Minibinder substitutions against a Neptunomonas molybdenum cofactor guanylyltransferase

A phenylalanine on a short helix, flanked by loops and strands, marked the centre of this site on molybdenum cofactor guanylyltransferase from Neptunomonas. All structures were computed, and every effect on binding came from calculation rather than experiment.

Target sequence, possibly one domain of the protein: MKQRPLTGVILAGGMGLRVGGVDKGLMELDGAPLVQYAVELIKPYVDATVIIANRSLSAYEQFAHFVYTDKDAGYEGPLVAMATALQHSTTEWNLFLPCDTPYLSNAIIEALIAASHTHLDANVVVAHDEVRLQPLVCLVHKRTLPSLERFLSEGGRKVASWQFSQNCEVVQIVGQQSAFRNLNTPDDFC

Starting binder, 63 residues: MFQRLREQAQQIVAQVPRGRISAAQFQRLSRLYRELERAARTPEERRQLAELKKGIKKTVFSQ

Backbone model:
Amino acid sequence: MKQRPLTGVILAGGMGLRVGGVDKGLMELDGAPLVQYAVELIKPYVDATVIIANRSLSAYEQFAHFVYTDKDAGYEGPLVAMATALQHSTTEWNLFLPCDTPYLSNAIIEALIAASHTHLDANVVVAHDEVRLQPLVCLVHKRTLPSLERFLSEGGRKVASWQFSQNCEVVQIVGQQSAFRNLNTPDDFC
Amino acid sequence: MFQRLREQAQQIVAQVPRGRISAAQFQRLSRLYRELERAARTPEERRQLAELKKGIKKTVFSQ
């Protein structure tokens, strides 16, 4: 299958994720910041790496090709961060990951990419871990940006609610539920 | 046709535990909703569609 241009986006601040007042993406797990796990995972699949954050921007710059902020958008949350990323993107397809799921696997990324090639009419491809939808682990086509901005302007904030309105392909990831574990408390980093 | 599609969508919403929509349920409900959007013609049908959307957001995507 021919690889097409892809931008990889790590959501590091638009989600409201905080651990002890520290930016979660910069907290270390086994000697490396969380955001580095996400960047290293997606790097083989993308032409550019992007981090969206609302603080500590200079700290994030060493980990990705581009760092953009959503702090001036007037809203909070991951959907605003996605809109910011799509506004800057130079590729049609964009791969999104949260910064707090360091155990995601290459097989998960590959399954999403494969589904986007099989379902050419889809605007969004989103992971499902057999228990629940994982809205922040997804591929999003840049053509959705007008719809996303309209949804935000109407007061919408929930990523899955917006994805529901799109021509969306849901990819069930079998046997890897633990890979979607997020790190939420200081104890999770020990 | 609109009413039959609406009833199918309502049945899925009733079956979904909060925050635990299956991949198949999400796919089906999303498709039904888009069909309903295209099929709605009358002000009453548009009102019913808006109520369905509220129910979906409240039940399926709450937390």
């Amino acid at each position: 299958m021919k690889q097409r241009p892809l931008t990889g986006v790590i959501l590091a601040g638009g989600m409201g994720l905080r651990v002890g007042g520290v930016d979660k993406g910069l907290m270390e797990l086994d000697g490396a910041p969380l955001v580095q796990y996400a960047v290293e995972l997606i790097k083989p699949y993308v032409d550019a790496t992007v981090i969206i954050a609302n603080r500590s921007l200079s700290a994030y710059e060493q980990f990705a090709h581009f760092v953009y902020t959503d702090k001036d958008a007037g809203y909070e949350g991951p959907l605003v961060a996605m809109a910011t990323a799509l506004q800057h993107s130079t590729t049609e397809w964009n791969l999104f990951l949260p910064c707090d799921t360091p155990y995601l696997s290459n097989a998960i990324i590959e399954a999403l990419i494969a589904a986007s090639h099989t379902h050419l009419d889809a605007n969004v491809v989103v992971a499902h871990d057999e228990v629940r939808l994982q809205p922040l682990v997804c591929l999003v086509h840049k053509r959705t940006l007008p719809s996303l901005e309209r949804f935000l302007s109407e007061g919408g904030r929930k990523v899955a609610s917006w994805q529901f309105s799109q021509n969306c392909e849901v990819v069930q990831i079998v046997g890897q539920q633990s890979a979607f574990r997020n790190l939420n408390t200081p104890d999770d980093f020990c | 046709m609109f009413q039959r599609l609406r009833e199918q969508a309502q049945q899925i919403v009733a079956q979904v535990p909060r925050g635990r929509i299956s991949a198949a349920q999400f796919q089906r409900l999303s498709r039904l909703y888009r069909e309903l959007e295209r099929a709605a013609r009358t002000p009453e049908e548009r009102r019913q569609l808006a109520e369905l959307k509220k129910g979906i957001k409240k039940t399926v995507f709450s937390q």

That phenylalanine was the target's Phe164. The binder surrounded it with Phe26, Leu29, Ser30 and Tyr33 from helix 2, and Ile56 and Phe61 from helix 3. Each variant was compared with the template, meaning the best design up to that point. All substitutions were in the binder.

Variant 1. Arg20 to Ser and Leu29 to Phe ranked far worse, with no reliable pose. Loop residue Arg20 had sat near the target's like-charged Arg132, and Leu29 had touched Phe164. Serine should have eased the repulsion, so crowding by the new ring was a plausible cause, though untested alone.

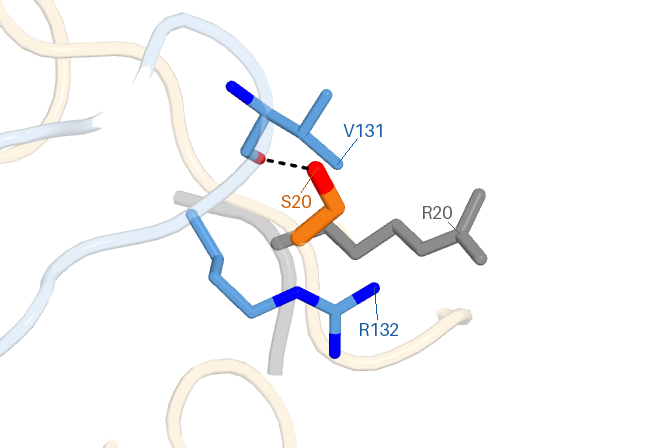
Arg20 to Ser near target Val131 and Arg132, with the old side chain gray, the new one orange and target residues blue. In every panel, a dashed line is a polar contact in that particular model; the text follows the consensus of the predictions, so the two can differ.

Variant 2. With Phe26 to Gln, Tyr33 to Trp and Ile56 to Leu, the modelled interaction got much weaker. All three originals had contacted Phe164, and Phe26 also reached the target's Leu133 and Val170. A polar amide probably suited that hydrophobic patch poorly, but no dependable complex emerged to show it.

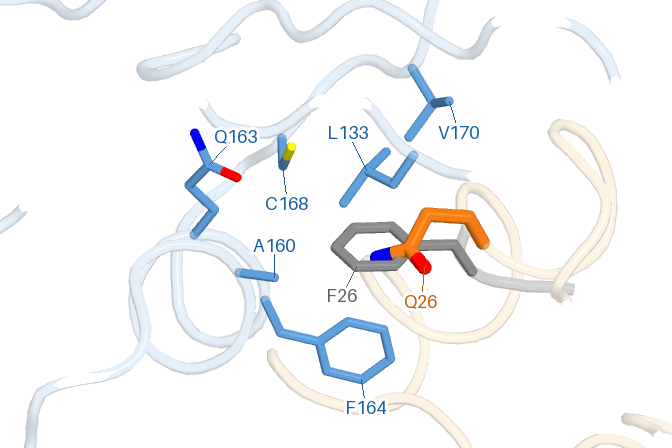
Phe26 to Gln beside target Leu133, Phe164 and Val170.

Variant 3. Ile21 to Val, Phe26 to His and Ser30 to Ala scored far below the template, leaving the binder's placement uncertain. Valine could in principle keep Ile21's backbone hydrogen bond to target His128. Alanine, however, lacked the hydroxyl for Ser30's bond to the Phe164 backbone, and histidine offered the patch a smaller, more polar ring.

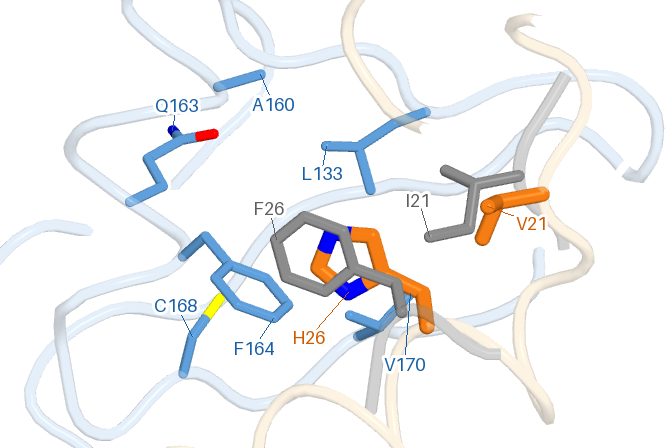
Phe26 to His and Ile21 to Val, with target Leu133, Phe164 and Val170.

Variant 4. Pro17 to Glu and Arg20 to Glu were predicted to bind better, and this variant became the template. Glu20 replaced the repulsion from target Arg132 with a salt bridge and also rested against Val131. Position 17 made no steady contact either way, so the charge reversal was the likelier explanation, although it was not isolated.

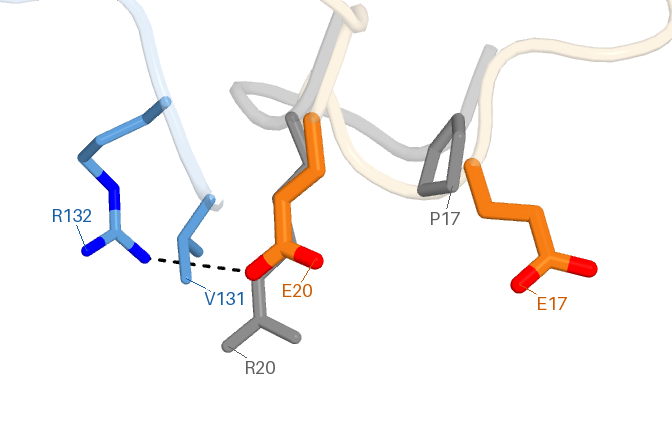
Arg20 to Glu and Pro17 to Glu, with target Val131 and Arg132.

Variant 5. Ser22 to Glu with Arg34 to Glu ranked much worse and gave no trustworthy pose. Ser22 had only grazed target His128, whereas Arg34, on helix 2, had hydrogen-bonded to the Gln166 backbone and lain against Asn167. Glutamate cannot donate to a backbone carbonyl, which may have contributed.

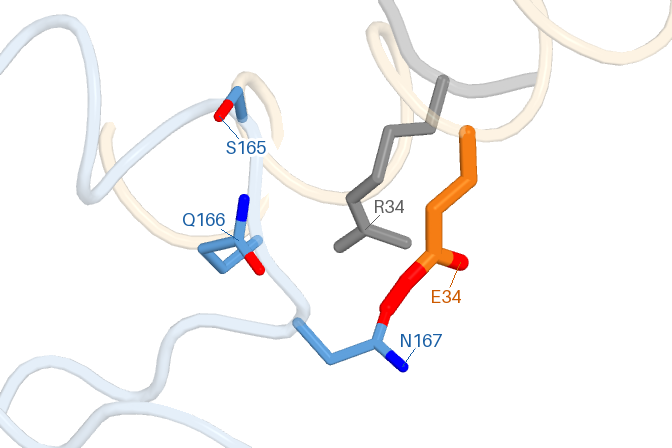
Arg34 to Glu near target Ser165, Gln166 and Asn167.

Variant 6. Ala23 to Val, Leu29 to Phe and Gln63 to Phe weakened the modelled interaction greatly, and docking became uncertain. Ala23 had fitted against target His128 and Val170, with its backbone bonded to His128, while Gln63 had just brushed Lys158. Extra bulk at 23 or 29 may have held helix 2 off the surface.

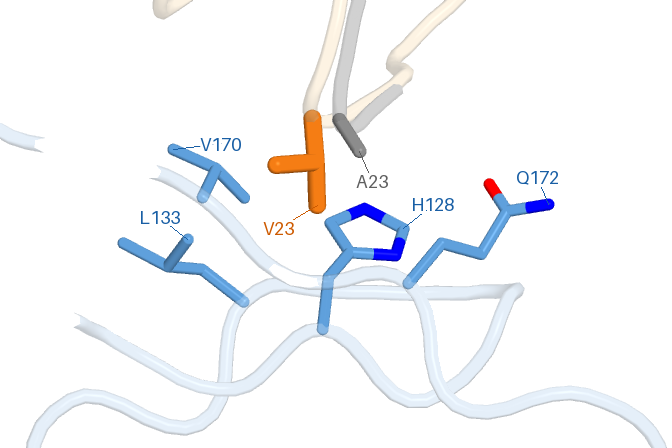
Ala23 to Val, laid onto the template's pose, with target His128, Val170 and Gln172.

Variant 7. Arg18 to Ala, Gln27 to Ser, Ser30 to Asn and Glu45 to Asp scored level with the template and were not kept. Asn30 hydrogen-bonded to the target backbone at both Phe164 and Gln166, and Phe26 gained contact with Cys168. The short Ser27 lost glutamine's bonds to Glu169 and to the Cys168 and Val170 backbone, and Phe61 lost its backbone bond to Lys158. Gains and losses may have cancelled. Positions 18 and 45 had no steady contacts.

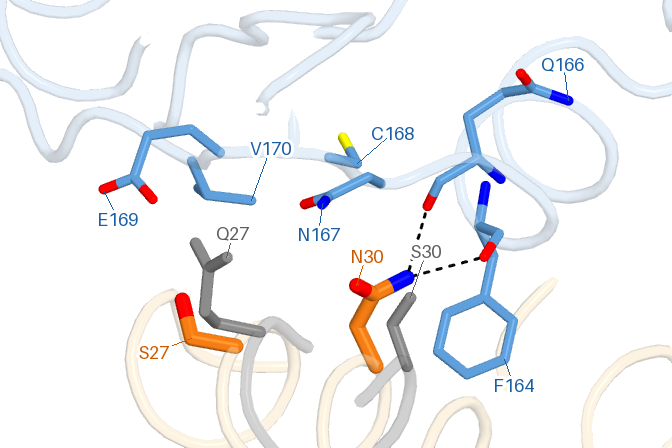
Ser30 to Asn and Gln27 to Ser along target Phe164, Gln166, Cys168, Glu169 and Val170.

Variant 8. After Ile21 to Phe and Phe26 to Glu, the binder was predicted to bind far worse and had no credible pose. Burying a carboxylate against target Leu133, Phe164 and Val170 would be costly. The larger residue at 21 might also have disturbed the loop's bond to His128.

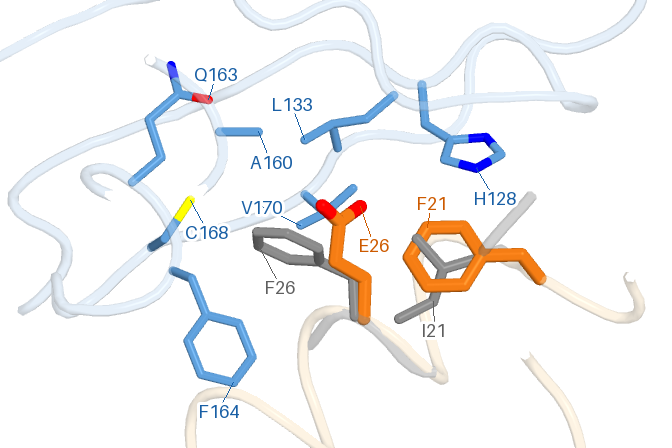
Phe26 to Glu and Ile21 to Phe, laid onto the template's pose, with target His128, Leu133, Phe164 and Val170.

Variant 9. Ser22 to Asn, Ala23 to Ser and Arg34 to Lys ranked far worse, and the binder settled elsewhere. Ser23 left His128 and Val170 for the target's Val22, Asn22 skimmed Leu17 and Val19, and Lys34 only grazed Cys190. These sparse contacts did not explain why such mild substitutions displaced it.

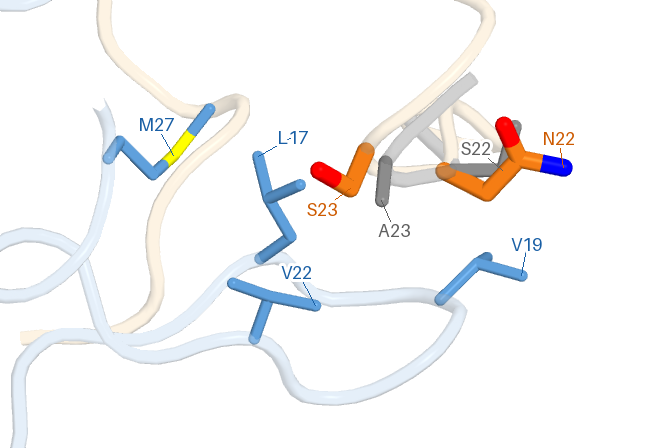
Ala23 to Ser and Ser22 to Asn, with the template laid onto the variant's pose, near target Leu17, Val19 and Val22.

Variant 10. Glu20 to Tyr and Leu36 to Glu scored well below the template, without a dependable complex. Tyrosine could not preserve the salt bridge to target Arg132. Leu36 had made no steady target contact, but a charge there may have upset the binder's own helix packing.

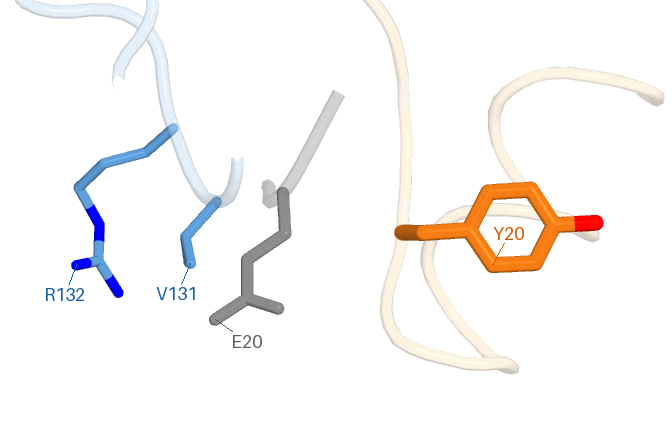
Glu20 to Tyr, laid onto the template's pose, by target Val131 and Arg132.

Variant 11. The modelled interaction became much weaker with Glu20 to Ala, Ser22 to Leu and Phe61 to Ile, and no pose was convincing. Alanine removed the partner for target Arg132, and leucine added bulk beside His128. Phe61 had covered Ala160, Ser161 and Phe164, a surface that branched isoleucine may have matched less well than a flat ring.

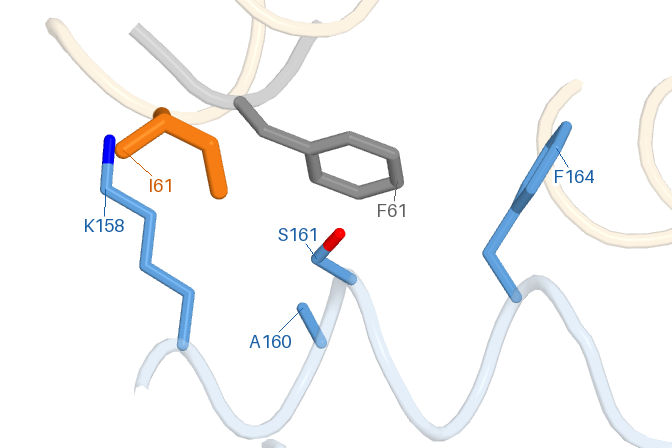
Phe61 to Ile, laid onto the template's pose, with target Lys158, Ala160, Ser161 and Phe164.

Variant 12. Phe26 to Val, Gln27 to Met and Ile56 to Phe ranked far worse, with the pose unresolved. Valine was hydrophobic but probably too short to span target Leu133, Phe164 and Val170. Methionine lacked the amide that had bonded to the Cys168 and Val170 backbone, and a ring at 56 may have crowded Phe164.

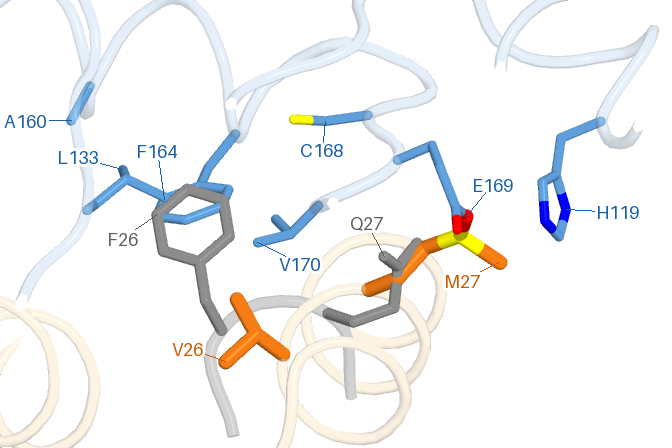
Phe26 to Val and Gln27 to Met, with target Leu133, Phe164, Cys168, Glu169 and Val170.

Variant 13. Glu20 to Phe, Tyr33 to Leu and Gln63 to Trp gave much weaker predicted binding and no reliable placement. The substitutions removed the acid facing target Arg132, took an aromatic neighbour from Phe164 and put a large ring near Lys158. Their shares could not be separated.

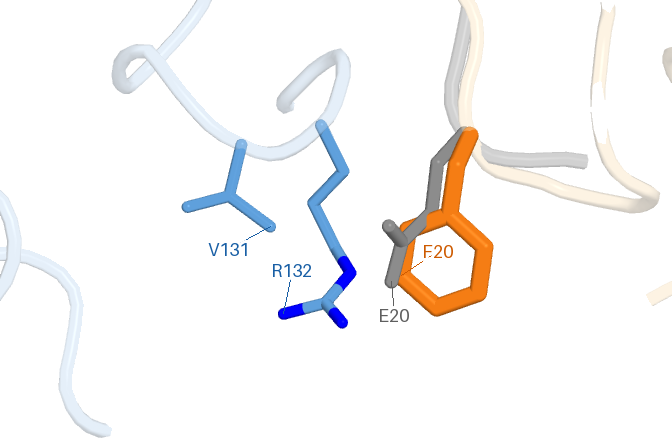
Glu20 to Phe near target Val131 and Arg132.

Variant 14. Gly19 to Ser, Arg28 to Glu, Ser30 to Asn and Ala39 to Gly scored above the template and were carried forward. Only position 30 had steady target contacts. As in variant 7, asparagine added a bond to the Gln166 backbone while keeping the one to Phe164, and Phe26 reached Cys168. This time Gln27 remained, losing only its hydrogen bond to Glu169. The comparison suggested that Asn30 helped when Gln27 was retained, though the other substitutions also differed.

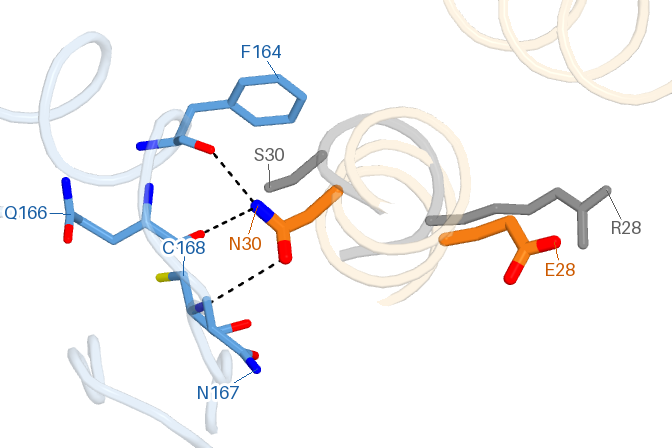
Ser30 to Asn and Arg28 to Glu, with target Phe164, Gln166, Asn167 and Cys168.

Variant 15. With Ile21 to Lys, Ile56 to Tyr and Phe61 to Gln, the design ranked far worse and its pose was doubtful. Both helix 3 residues had leaned on target Phe164, so larger, more polar tyrosine and polar glutamine may have spoiled that packing. Lysine added a charge to the loop that bonded to His128.

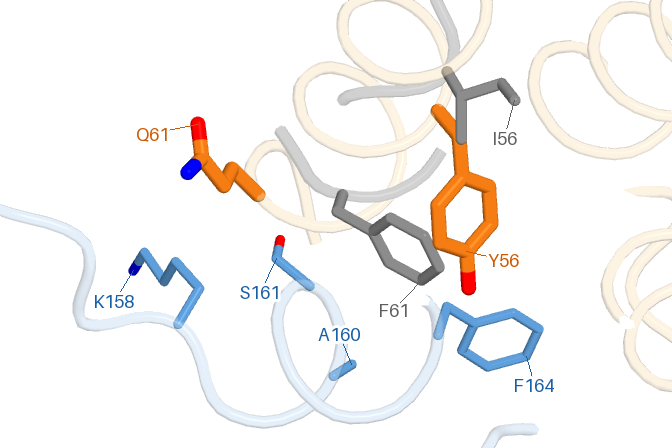
Phe61 to Gln and Ile56 to Tyr, with target Lys158, Ala160, Ser161 and Phe164.

Variant 16. Arg18 to Gly, Arg46 to Glu and Ser62 to Gly made the modelled interaction stronger, giving a new template. Positions 18 and 46 had no steady target contacts, and 62 still only brushed Lys158. The unchanged Gln63, however, now lay against target Lys158 and hydrogen-bonded to Ser161. Glycine's flexibility may have let the tail settle there, but no variant tested it alone.

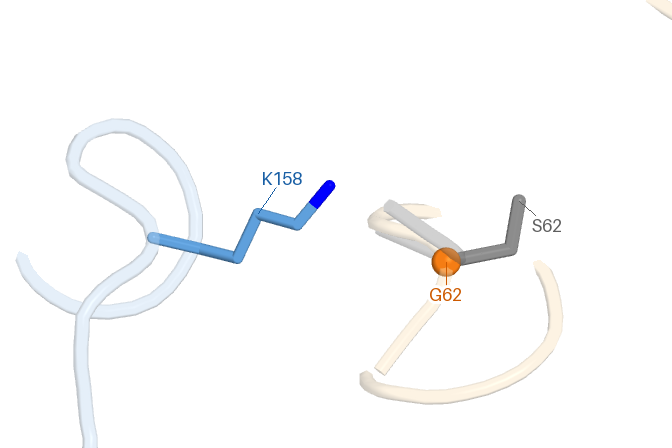
Ser62 to Gly beside target Lys158.

Variant 17. Glu20 to Pro, Phe26 to Gln, Leu29 to Ile and Lys57 to Met scored far below the template, yielding no credible complex. Proline removed the acid paired with target Arg132, and glutamine replaced the ring touching Leu133, Phe164, Cys168 and Val170. Either could have mattered, as could the branched isoleucine beside Phe164. Lys57 had scarcely reached Ser161.

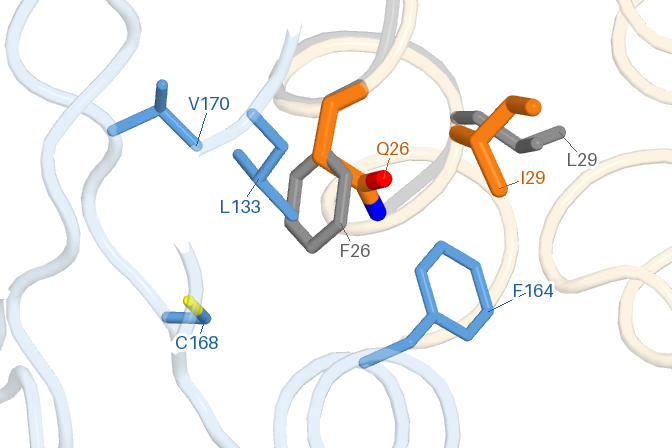
Phe26 to Gln and Leu29 to Ile, laid onto the template's pose, with target Leu133, Phe164, Cys168 and Val170.

The best design was variant 16, which combined the substitutions of variants 4, 14 and 16. It ranked far better than the start, and its interface was predicted with confidence.

Final binder: MFQRLREQAQQIVAQVEGSEISAAQFQELNRLYRELERGARTPEEERQLAELKKGIKKTVFGQ

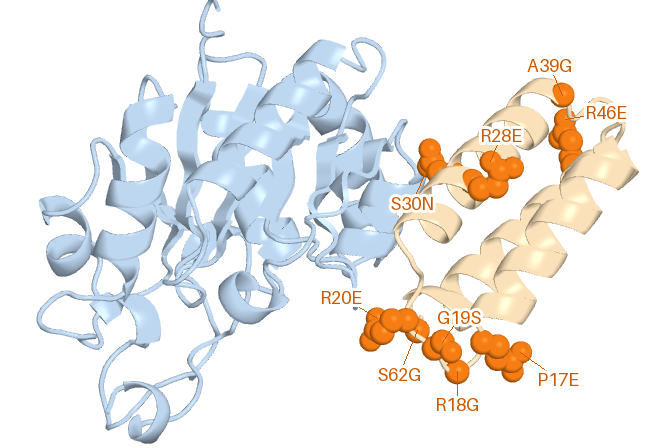
The whole final complex, with the target pale blue, the binder pale orange and side chains that differ from the start as orange spheres.

The predictions favored a hydrophobic collar around target Phe164, formed by binder Phe26, Leu29, Tyr33, Ile56 and Phe61. Phe26 also reached Leu133, Cys168 and Val170, and Phe61 covered Ala160 and Ser161. Every variant that altered this collar ranked far worse, though each carried several substitutions.

Around the collar, the models favored amides: Gln27 for the target backbone at Cys168 and Val170, Asn30 for the backbone at Phe164 and Gln166, and Gln63, following a glycine, for Ser161. They also favored an acid at 20 facing Arg132, and retained Arg34 against Asn167. Ile21 and a small Ala23 supplied backbone bonds to His128. The changes to avoid, by these predictions, were a polar or smaller residue at 26 or 61, added bulk at 23, 29 or 56, and loss of the acid opposite Arg132.